Interviewer: We have a nanobody directed at a bacterial VapC family toxin from a type II toxin-antitoxin system.

The target sequence is: MKYLVDTNVCIFLMKNTYPAMTRRFLSMDPSDFYISSVTLYELEYGAEKSKWGERNRNNLMLFLSPFSIIPFDSNDAYYAGKIRNYLEEKGTLIGPYDIQIAAQGLARNMVVLTHNVDEFKRVPDLKTEDWVA

The starting design is: QVQLVESGGGLVQAGGSLRLSCAASGFTSSPFVMAWYRQAPGKEREWVAAIVSLIGSTRYADSVKGRFTISRDNAKNTVYLQMNSLKPEDTAVYYCNVEVLRSGLDFDDYWGQGTQVTVSA

Here is the predicted structure of the unmutated complex.
Amino acid sequence: MKYLVDTNVCIFLMKNTYPAMTRRFLSMDPSDFYISSVTLYELEYGAEKSKWGERNRNNLMLFLSPFSIIPFDSNDAYYAGKIRNYLEEKGTLIGPYDIQIAAQGLARNMVVLTHNVDEFKRVPDLKTEDWVA
Amino acid sequence: QVQLVESGGGLVQAGGSLRLSCAASGFTSSPFVMAWYRQAPGKEREWVAAIVSLIGSTRYADSVKGRFTISRDNAKNTVYLQMNSLKPEDTAVYYCNVEVLRSGLDFDDYWGQGTQVTVSA
Repeated sequence: MKYLVDTNVCIFLMKNTYPAMTRRFLSMDPSDFYISSVTLYELEYGAEKSKWGERNRNNLMLFLSPFSIIPFDSNDAYYAGKIRNYLEEKGTLIGPYDIQIAAQGLARNMVVLTHNVDEFKRVPDLKTEDWVA
Repeated sequence: QVQLVESGGGLVQAGGSLRLSCAASGFTSSPFVMAWYRQAPGKEREWVAAIVSLIGSTRYADSVKGRFTISRDNAKNTVYLQMNSLKPEDTAVYYCNVEVLRSGLDFDDYWGQGTQVTVSA
């Protein structure tokens, strides 16, 4: 099973906010987990905006090292366009970065691991899991 | 009250080994990264090794790669530095460092008092 880990879950893991989630994550093969380049952008921006220096950016990269980072490519863009139009027509638009992550999840047949299930479940056929519990 | 207590320093001959320990207590949030730094007389403090507390990923300074090993015991909130094939240039005060993430990807930074390592020729 391939999991696409969203930005908030990355933060929860880094902080060990939910120990049950962390234990489940650690029980699995690291090769099953993927990080969107969109999530990487959000984390890089967070590091740049904060008191994060080169040391702390290096530490972030060390945390991310077991994950496979997937780019946002032309096939992902095709799915993102379809998702955005669908959600606009239904009046249930979600954040632009969430659309891109959802597109990657659909295009690549991945389960989006998120605590923001209410937003992601608006995307038809997207598989989601919430390990907070 | 957060406290970091280093131990395991001492005098050792070149080629020898030492194992440093850093016991962490008083944290209300889990450590994100635990690290070792060192400071030789007249020099700036330099990073030596780091470990992501949760996943165990490690990184080393080039000067110690292959000779030093960082590890942790999360149950004891303790980080270790195994130092092998020690050289006189490894002589320094070694400091334990712990980073704890806060909101907005900010962090709090905690330091121990240091433990002396002296490597004689």

How does it sit?

Designer: Mainly against the target's helices. The binder's CDR1 puts Phe32 against target Met14, Asn59 and Phe63, while CDR2 covers a hydrophobic stretch including Leu62, Phe63 and Pro66. In CDR3, Leu101 and Leu105 meet target Met14, and Glu99 and Asp109 form salt bridges with target Arg55. Numbering runs sequentially along each chain, without an antibody scheme. All structures and binding effects here are computed, and none has been tested experimentally.

Interviewer: What happens with N97W+D109R, in CDR3?

Designer: This candidate is predicted to bind far worse, and it has no reliable placement on the target. Binder Asn97 only grazes target Arg55, but Asp109 pairs with it. Putting a positive charge there plausibly causes repulsion, though the bulky tryptophan could also be responsible. We keep the starting design.

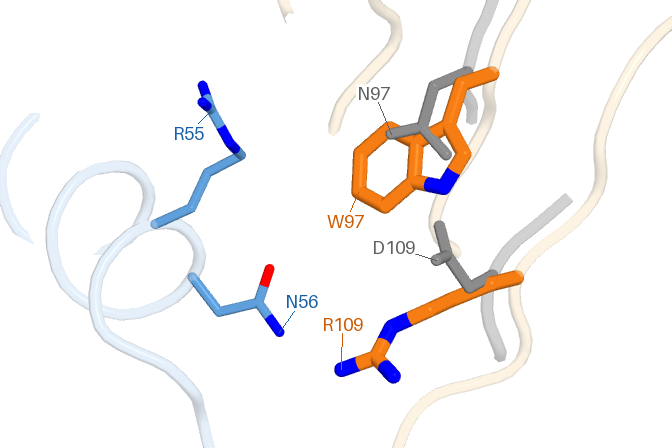
N97W+D109R near target Arg55 and Asn56, with old side chains gray, new ones orange and target residues blue. These views use one predicted model apiece and draw its polar contacts as dashes; the text goes by what most predictions agree on, which may be fewer bonds.

Interviewer: And V33I+S53V, across CDR1 and CDR2?

Designer: The predicted effect is positive, so this becomes the current lead. Binder Ile33 rests on target Asn59 as valine did, while position 53 has no consistent contact either way. Elsewhere, binder Glu99 and Asp106 gain hydrogen bonds to target Asn56 and Ser50, and binder Phe32 leaves Asn59. The loops may settle more favorably, but neither change can be credited alone.

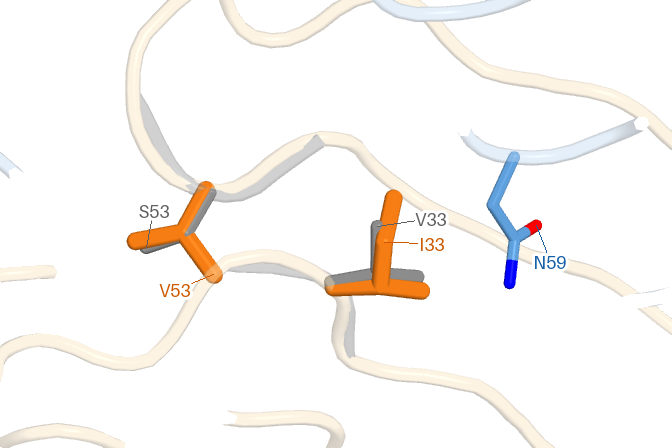
V33I+S53V, shown with target Asn59.

Interviewer: What does T58L do in CDR2?

Designer: The modelled interaction gets weaker. Threonine and leucine both merely brush target Leu62, so the local contact explains little. The binder's recently gained bonds to target Asn56 and Ser50 disappear while other contacts form, suggesting an indirect effect. Thr58 stays.

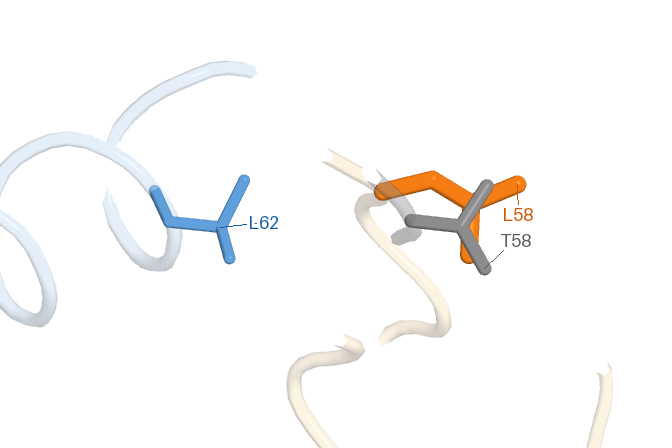
T58L beside target Leu62.

Interviewer: How about L105G in CDR3?

Designer: It is predicted to bind much worse. Binder Leu105 nestles against target Leu43, Gly46 and Trp52, and its backbone hydrogen-bonds to Trp52. Glycine only skims target Ser50 and Asn56. Removing the side chain probably empties a hydrophobic recess and loosens the loop, so we retain leucine.

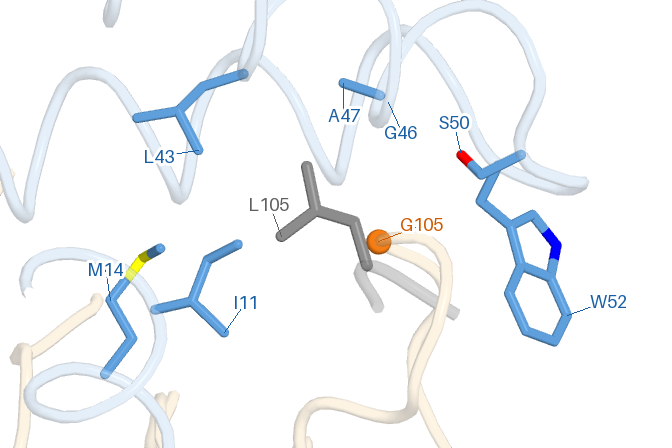
L105G among target residues including Leu43, Gly46 and Trp52.

Interviewer: And L105M at the same position?

Designer: The predicted effect is about neutral. Methionine keeps target Gly46 and exchanges Leu43 and Trp52 for Ala47 and Leu60. A flexible hydrophobic chain of similar size apparently fills the space about as well. The current lead is unchanged.

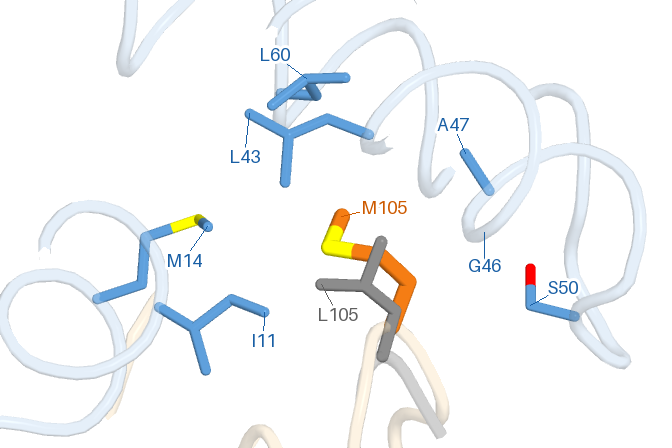
L105M with target Leu43, Gly46, Ala47 and Leu60.

Interviewer: What comes of I33T+E99D?

Designer: Together they weaken the modelled interaction. Binder Thr33 still lies against target Asn59 and adds a hydrogen bond to it. Binder Asp99 keeps the glutamate's bonds to target Asn56 and Asn59 and adds a salt bridge to Arg55. Those contacts don't explain the decline, although burying polar groups does carry the cost of stripping away water. Neither change is kept, and their effects can't be separated.

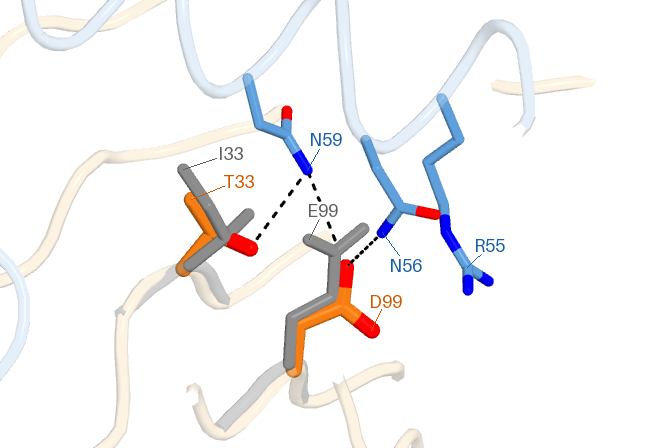
I33T+E99D facing target Arg55, Asn56 and Asn59.

Interviewer: What about F32T in CDR1?

Designer: The predicted effect is strongly negative. The binder's phenylalanine ring spans target Met14 and Phe63, and threonine replaces that with a hydrogen bond to the Met14 backbone. Binder Leu105 also loses its hold on target Trp52. A small polar group seems a poor substitute for broad nonpolar coverage here, so Phe32 remains.

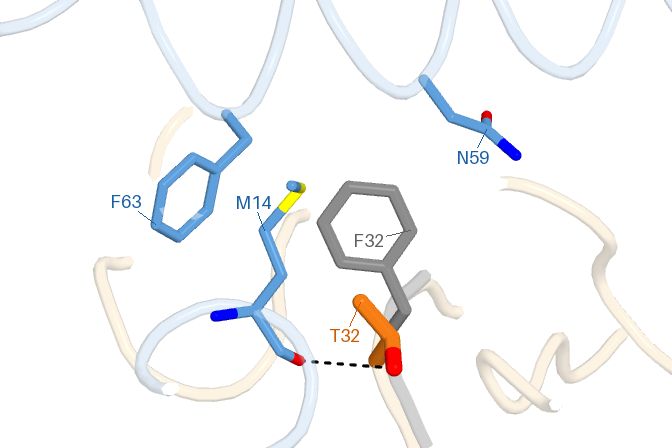
F32T near target Met14, Asn59 and Phe63.

Interviewer: How does S30L+V52F fare?

Designer: That candidate is predicted to bind far worse. In CDR1, Leu30 cannot make the serine's hydrogen bond to target Asn16 and hardly reaches it. In CDR2, Phe52 meets target Leu62 and Phe63 as valine did, but binder Phe32 loses Phe63. The new ring may crowd its neighbor, though either change could account for the drop. Both are discarded.

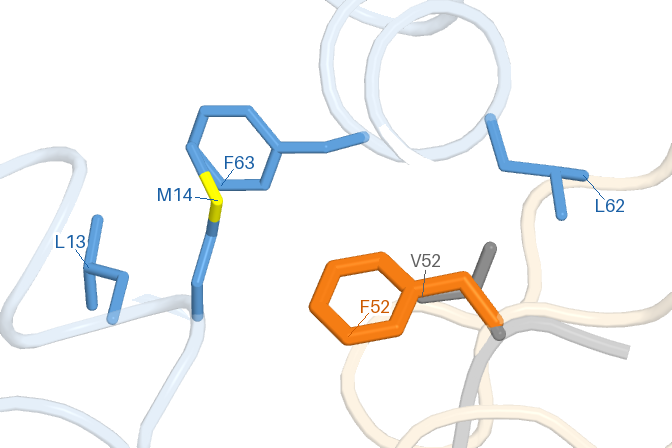
V52F with target Leu13, Met14, Leu62 and Phe63.

Interviewer: And L54S in CDR2?

Designer: The modelled interaction gets stronger, making this the current lead. Leucine lies against target Leu13, Thr22 and Leu26. Serine instead hydrogen-bonds to the Leu13 backbone and nestles beside target Asn16. Binder Phe32 regains target Asn59 and binder Asp109 meets target Trp52, although some hydrogen bonds vanish, including that of binder Ser30 to Asn16. My inference is that a small hydroxyl group suits this edge, where backbone is within reach.

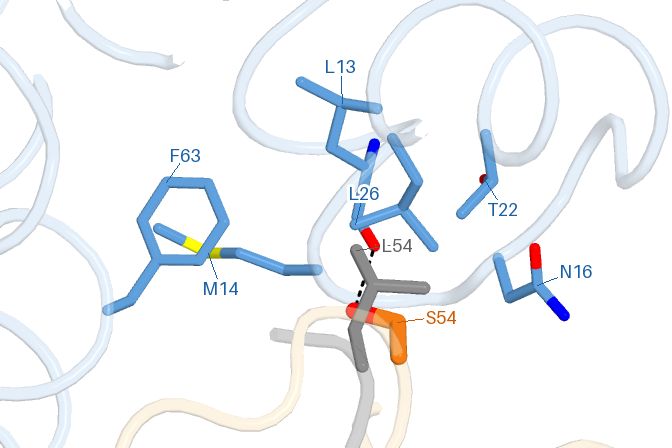
L54S beside target Leu13, Asn16, Thr22 and Leu26.

Interviewer: What does L101N do in CDR3?

Designer: Predicted binding gets much worse. Binder Leu101 leans on target Met14 and Lys15, whereas asparagine scarcely reaches either. Lysine's long hydrocarbon stem offers a nonpolar surface much as methionine does, which probably suits leucine better than an amide. New hydrogen bonds farther along CDR3 don't compensate, and Leu101 stays.

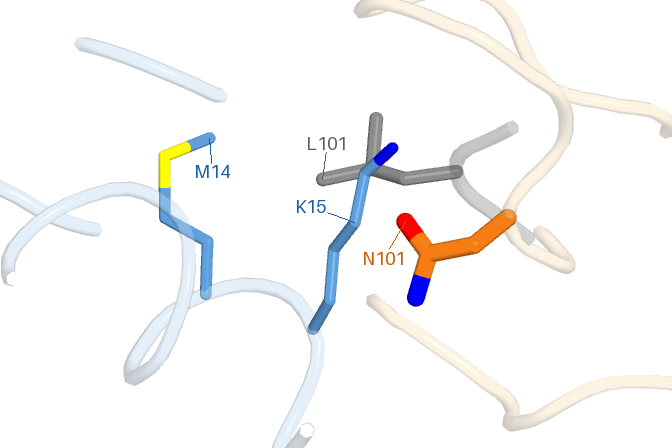
L101N next to target Met14 and Lys15.

Interviewer: And I51P in CDR2?

Designer: Its predicted effect is severely negative, and the binder's position becomes uncertain. Binder Ile51 makes only glancing contact with target Leu62, so the cause is probably internal. Proline restricts the backbone and lacks an amide hydrogen, which could distort the strand supporting CDR2. We keep isoleucine.

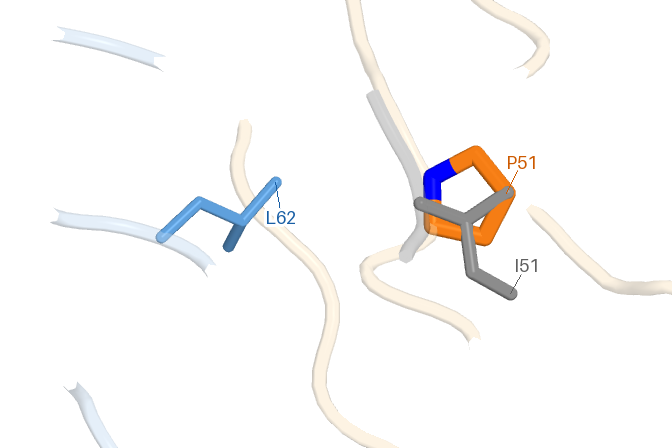
I51P near target Leu62, with the variant laid onto the earlier design's pose.

Interviewer: What does L105M do now that the binder carries Ser54?

Designer: Again, the modelled interaction is essentially unchanged. In this background, leucine contacts target Met14, Leu43, Gly46 and Ala47. Methionine gives up Leu43 but meets target Asn56, also through a backbone hydrogen bond. It looks like an even trade, and Leu105 is retained.

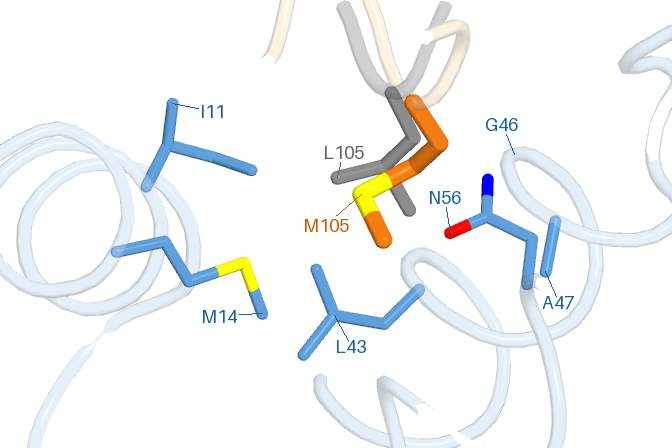
L105M with target Met14, Leu43, Gly46, Ala47 and Asn56.

Interviewer: How about F32L?

Designer: It is predicted to bind far worse. Leucine keeps target Met14 but loses the ring's contacts with target Asn59 and Phe63. Taken with the threonine result, this suggests that being hydrophobic is not enough and that the ring's reach and flat shape matter. The binder keeps Phe32.

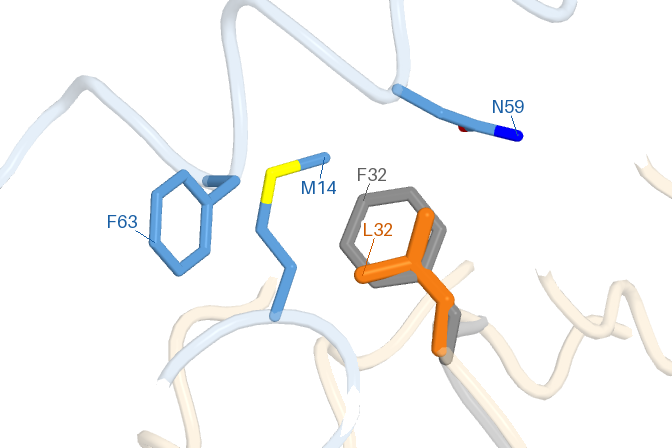
F32L facing target Met14, Asn59 and Phe63.

Interviewer: And S54F?

Designer: The modelled interaction weakens. Phenylalanine lies against target Lys15 and Asn16 but forfeits the hydrogen bond to the Leu13 backbone. CDR3 contacts shift too, with binder Asn97 losing its bond to target Arg55. Serine now comes out ahead of both leucine and phenylalanine, consistent with a preference for something small and polar, so it stays.

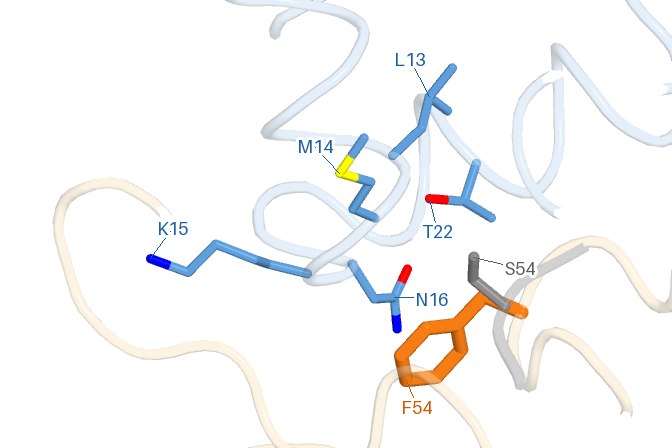
S54F beside target Leu13, Lys15 and Asn16.

Interviewer: What happens with L101V+L105F?

Designer: The predicted effect is strongly negative. Binder Val101 keeps target Lys15 but no longer reaches Met14. Binder Phe105 trades target Leu43 for Leu60 and gains a backbone hydrogen bond to Asn56. The shorter valine may leave a gap, or the rigid ring may shift the loop. This pair can't tell us which, and both leucines remain.

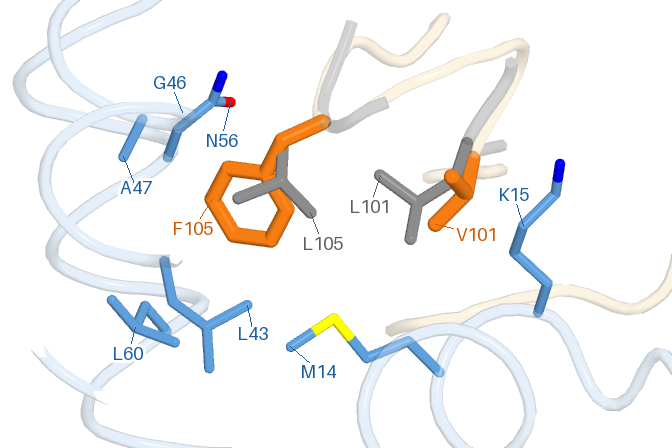
L101V+L105F among target residues including Met14, Lys15, Leu43 and Leu60.

Interviewer: What about D106Q in CDR3?

Designer: The predicted effect is negligible. Binder Asp106 only grazes target Ser50 in the current lead, and glutamine finds no lasting partner. Binder Asp109 slips off target Trp52 without evident cost. The charge at 106 seems to contribute little, and the change is not carried forward.

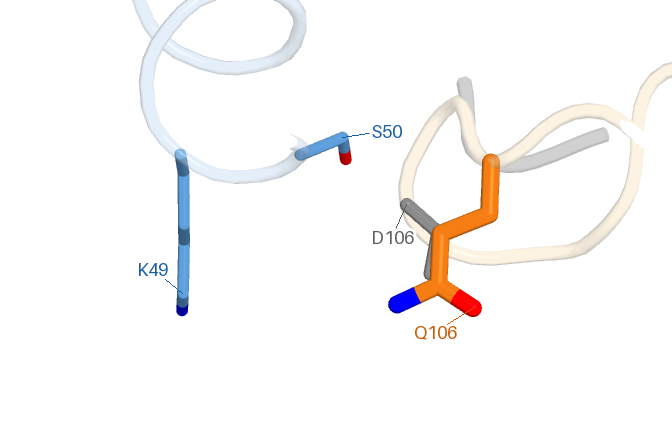
D106Q near target Lys49 and Ser50.

Interviewer: And I55V in CDR2?

Designer: This candidate is predicted to bind worse. Binder Ile55 touches target Phe25, Leu26, Phe63 and Pro66. Valine keeps the latter pair and picks up Phe67, but loses Phe25 and Leu26. Isoleucine's extra carbon probably helps it span this hydrophobic patch, and renewed contact between binder Ser30 and target Asn16 doesn't make up the difference. Ile55 stays.

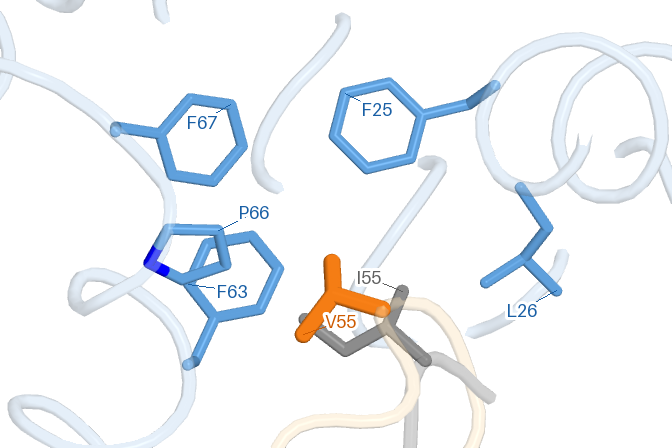
I55V with target Phe25, Leu26, Phe63, Pro66 and Phe67.

Interviewer: How does D109E fare?

Designer: It is predicted to bind better and becomes the current lead. Like aspartate, binder Glu109 rests against target Trp52 and forms a salt bridge with target Arg55. The partners are the same, so they don't explain the gain. The longer side chain may simply reach them with less strain.

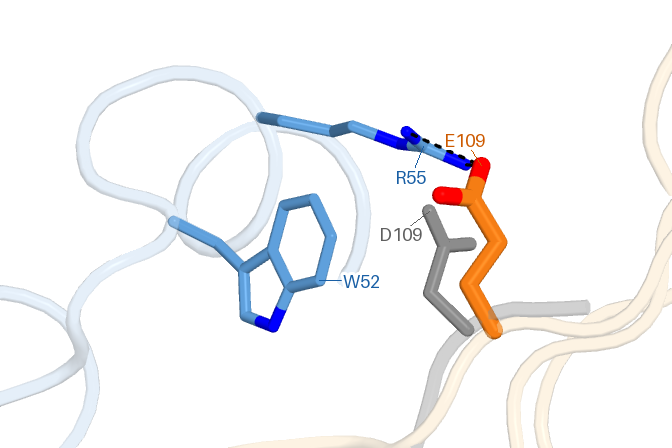
D109E beside target Trp52 and Arg55.

Interviewer: Which design comes out best overall?

Designer: The one carrying V33I+S53V+L54S+D109E. It is predicted to bind far better than the starting design, and its interface is modelled with confidence.

Its sequence is: QVQLVESGGGLVQAGGSLRLSCAASGFTSSPFIMAWYRQAPGKEREWVAAIVVSIGSTRYADSVKGRFTISRDNAKNTVYLQMNSLKPEDTAVYYCNVEVLRSGLDFDEYWGQGTQVTVSA

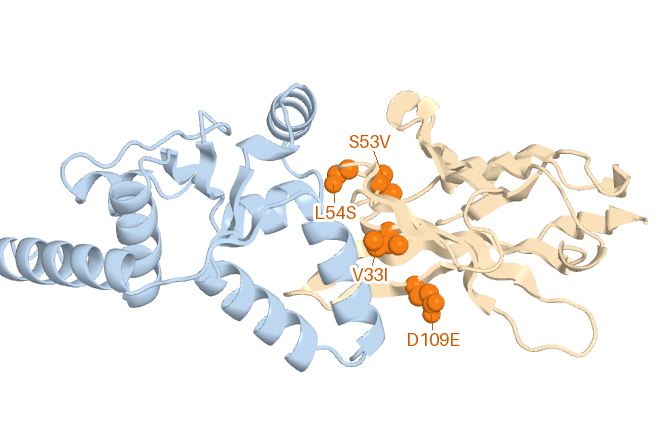
The whole final complex, with the target pale blue, the binder pale orange and the side chains that differ from the start as orange spheres.

Interviewer: So what does this target want from a binder?

Designer: The predictions favor well-fitted hydrophobic side chains over its nonpolar patches. That means an aromatic ring at binder position 32 across target Met14 and Phe63, and isoleucine at 55 reaching from target Phe25 to Pro66. In CDR3, it means leucine at 101 against target Met14 and Lys15, and leucine or methionine at 105 near target Gly46 and Ala47. Binder Val52 adds coverage of target Leu62 and Phe63, while Ile33 and Val53 are supported only as a pair.

For polar contacts, the predictions favor serine at binder position 54, bonding to the backbone of target Leu13, and acidic side chains facing target Arg55. Glutamate is preferred to aspartate at 109, with binder Glu99 and Asn97 also engaging that arginine. Binder position 106 appears more tolerant.

They argue against shrinking the hydrophobic anchors or making them polar, and against bulk at binder position 54, leucine at 58 or proline at 51. A positive charge opposite target Arg55 is also suspect, though it appears only alongside another change. Above all, a new hydrogen bond seems unlikely to repay the loss of a well-fitted hydrophobic anchor.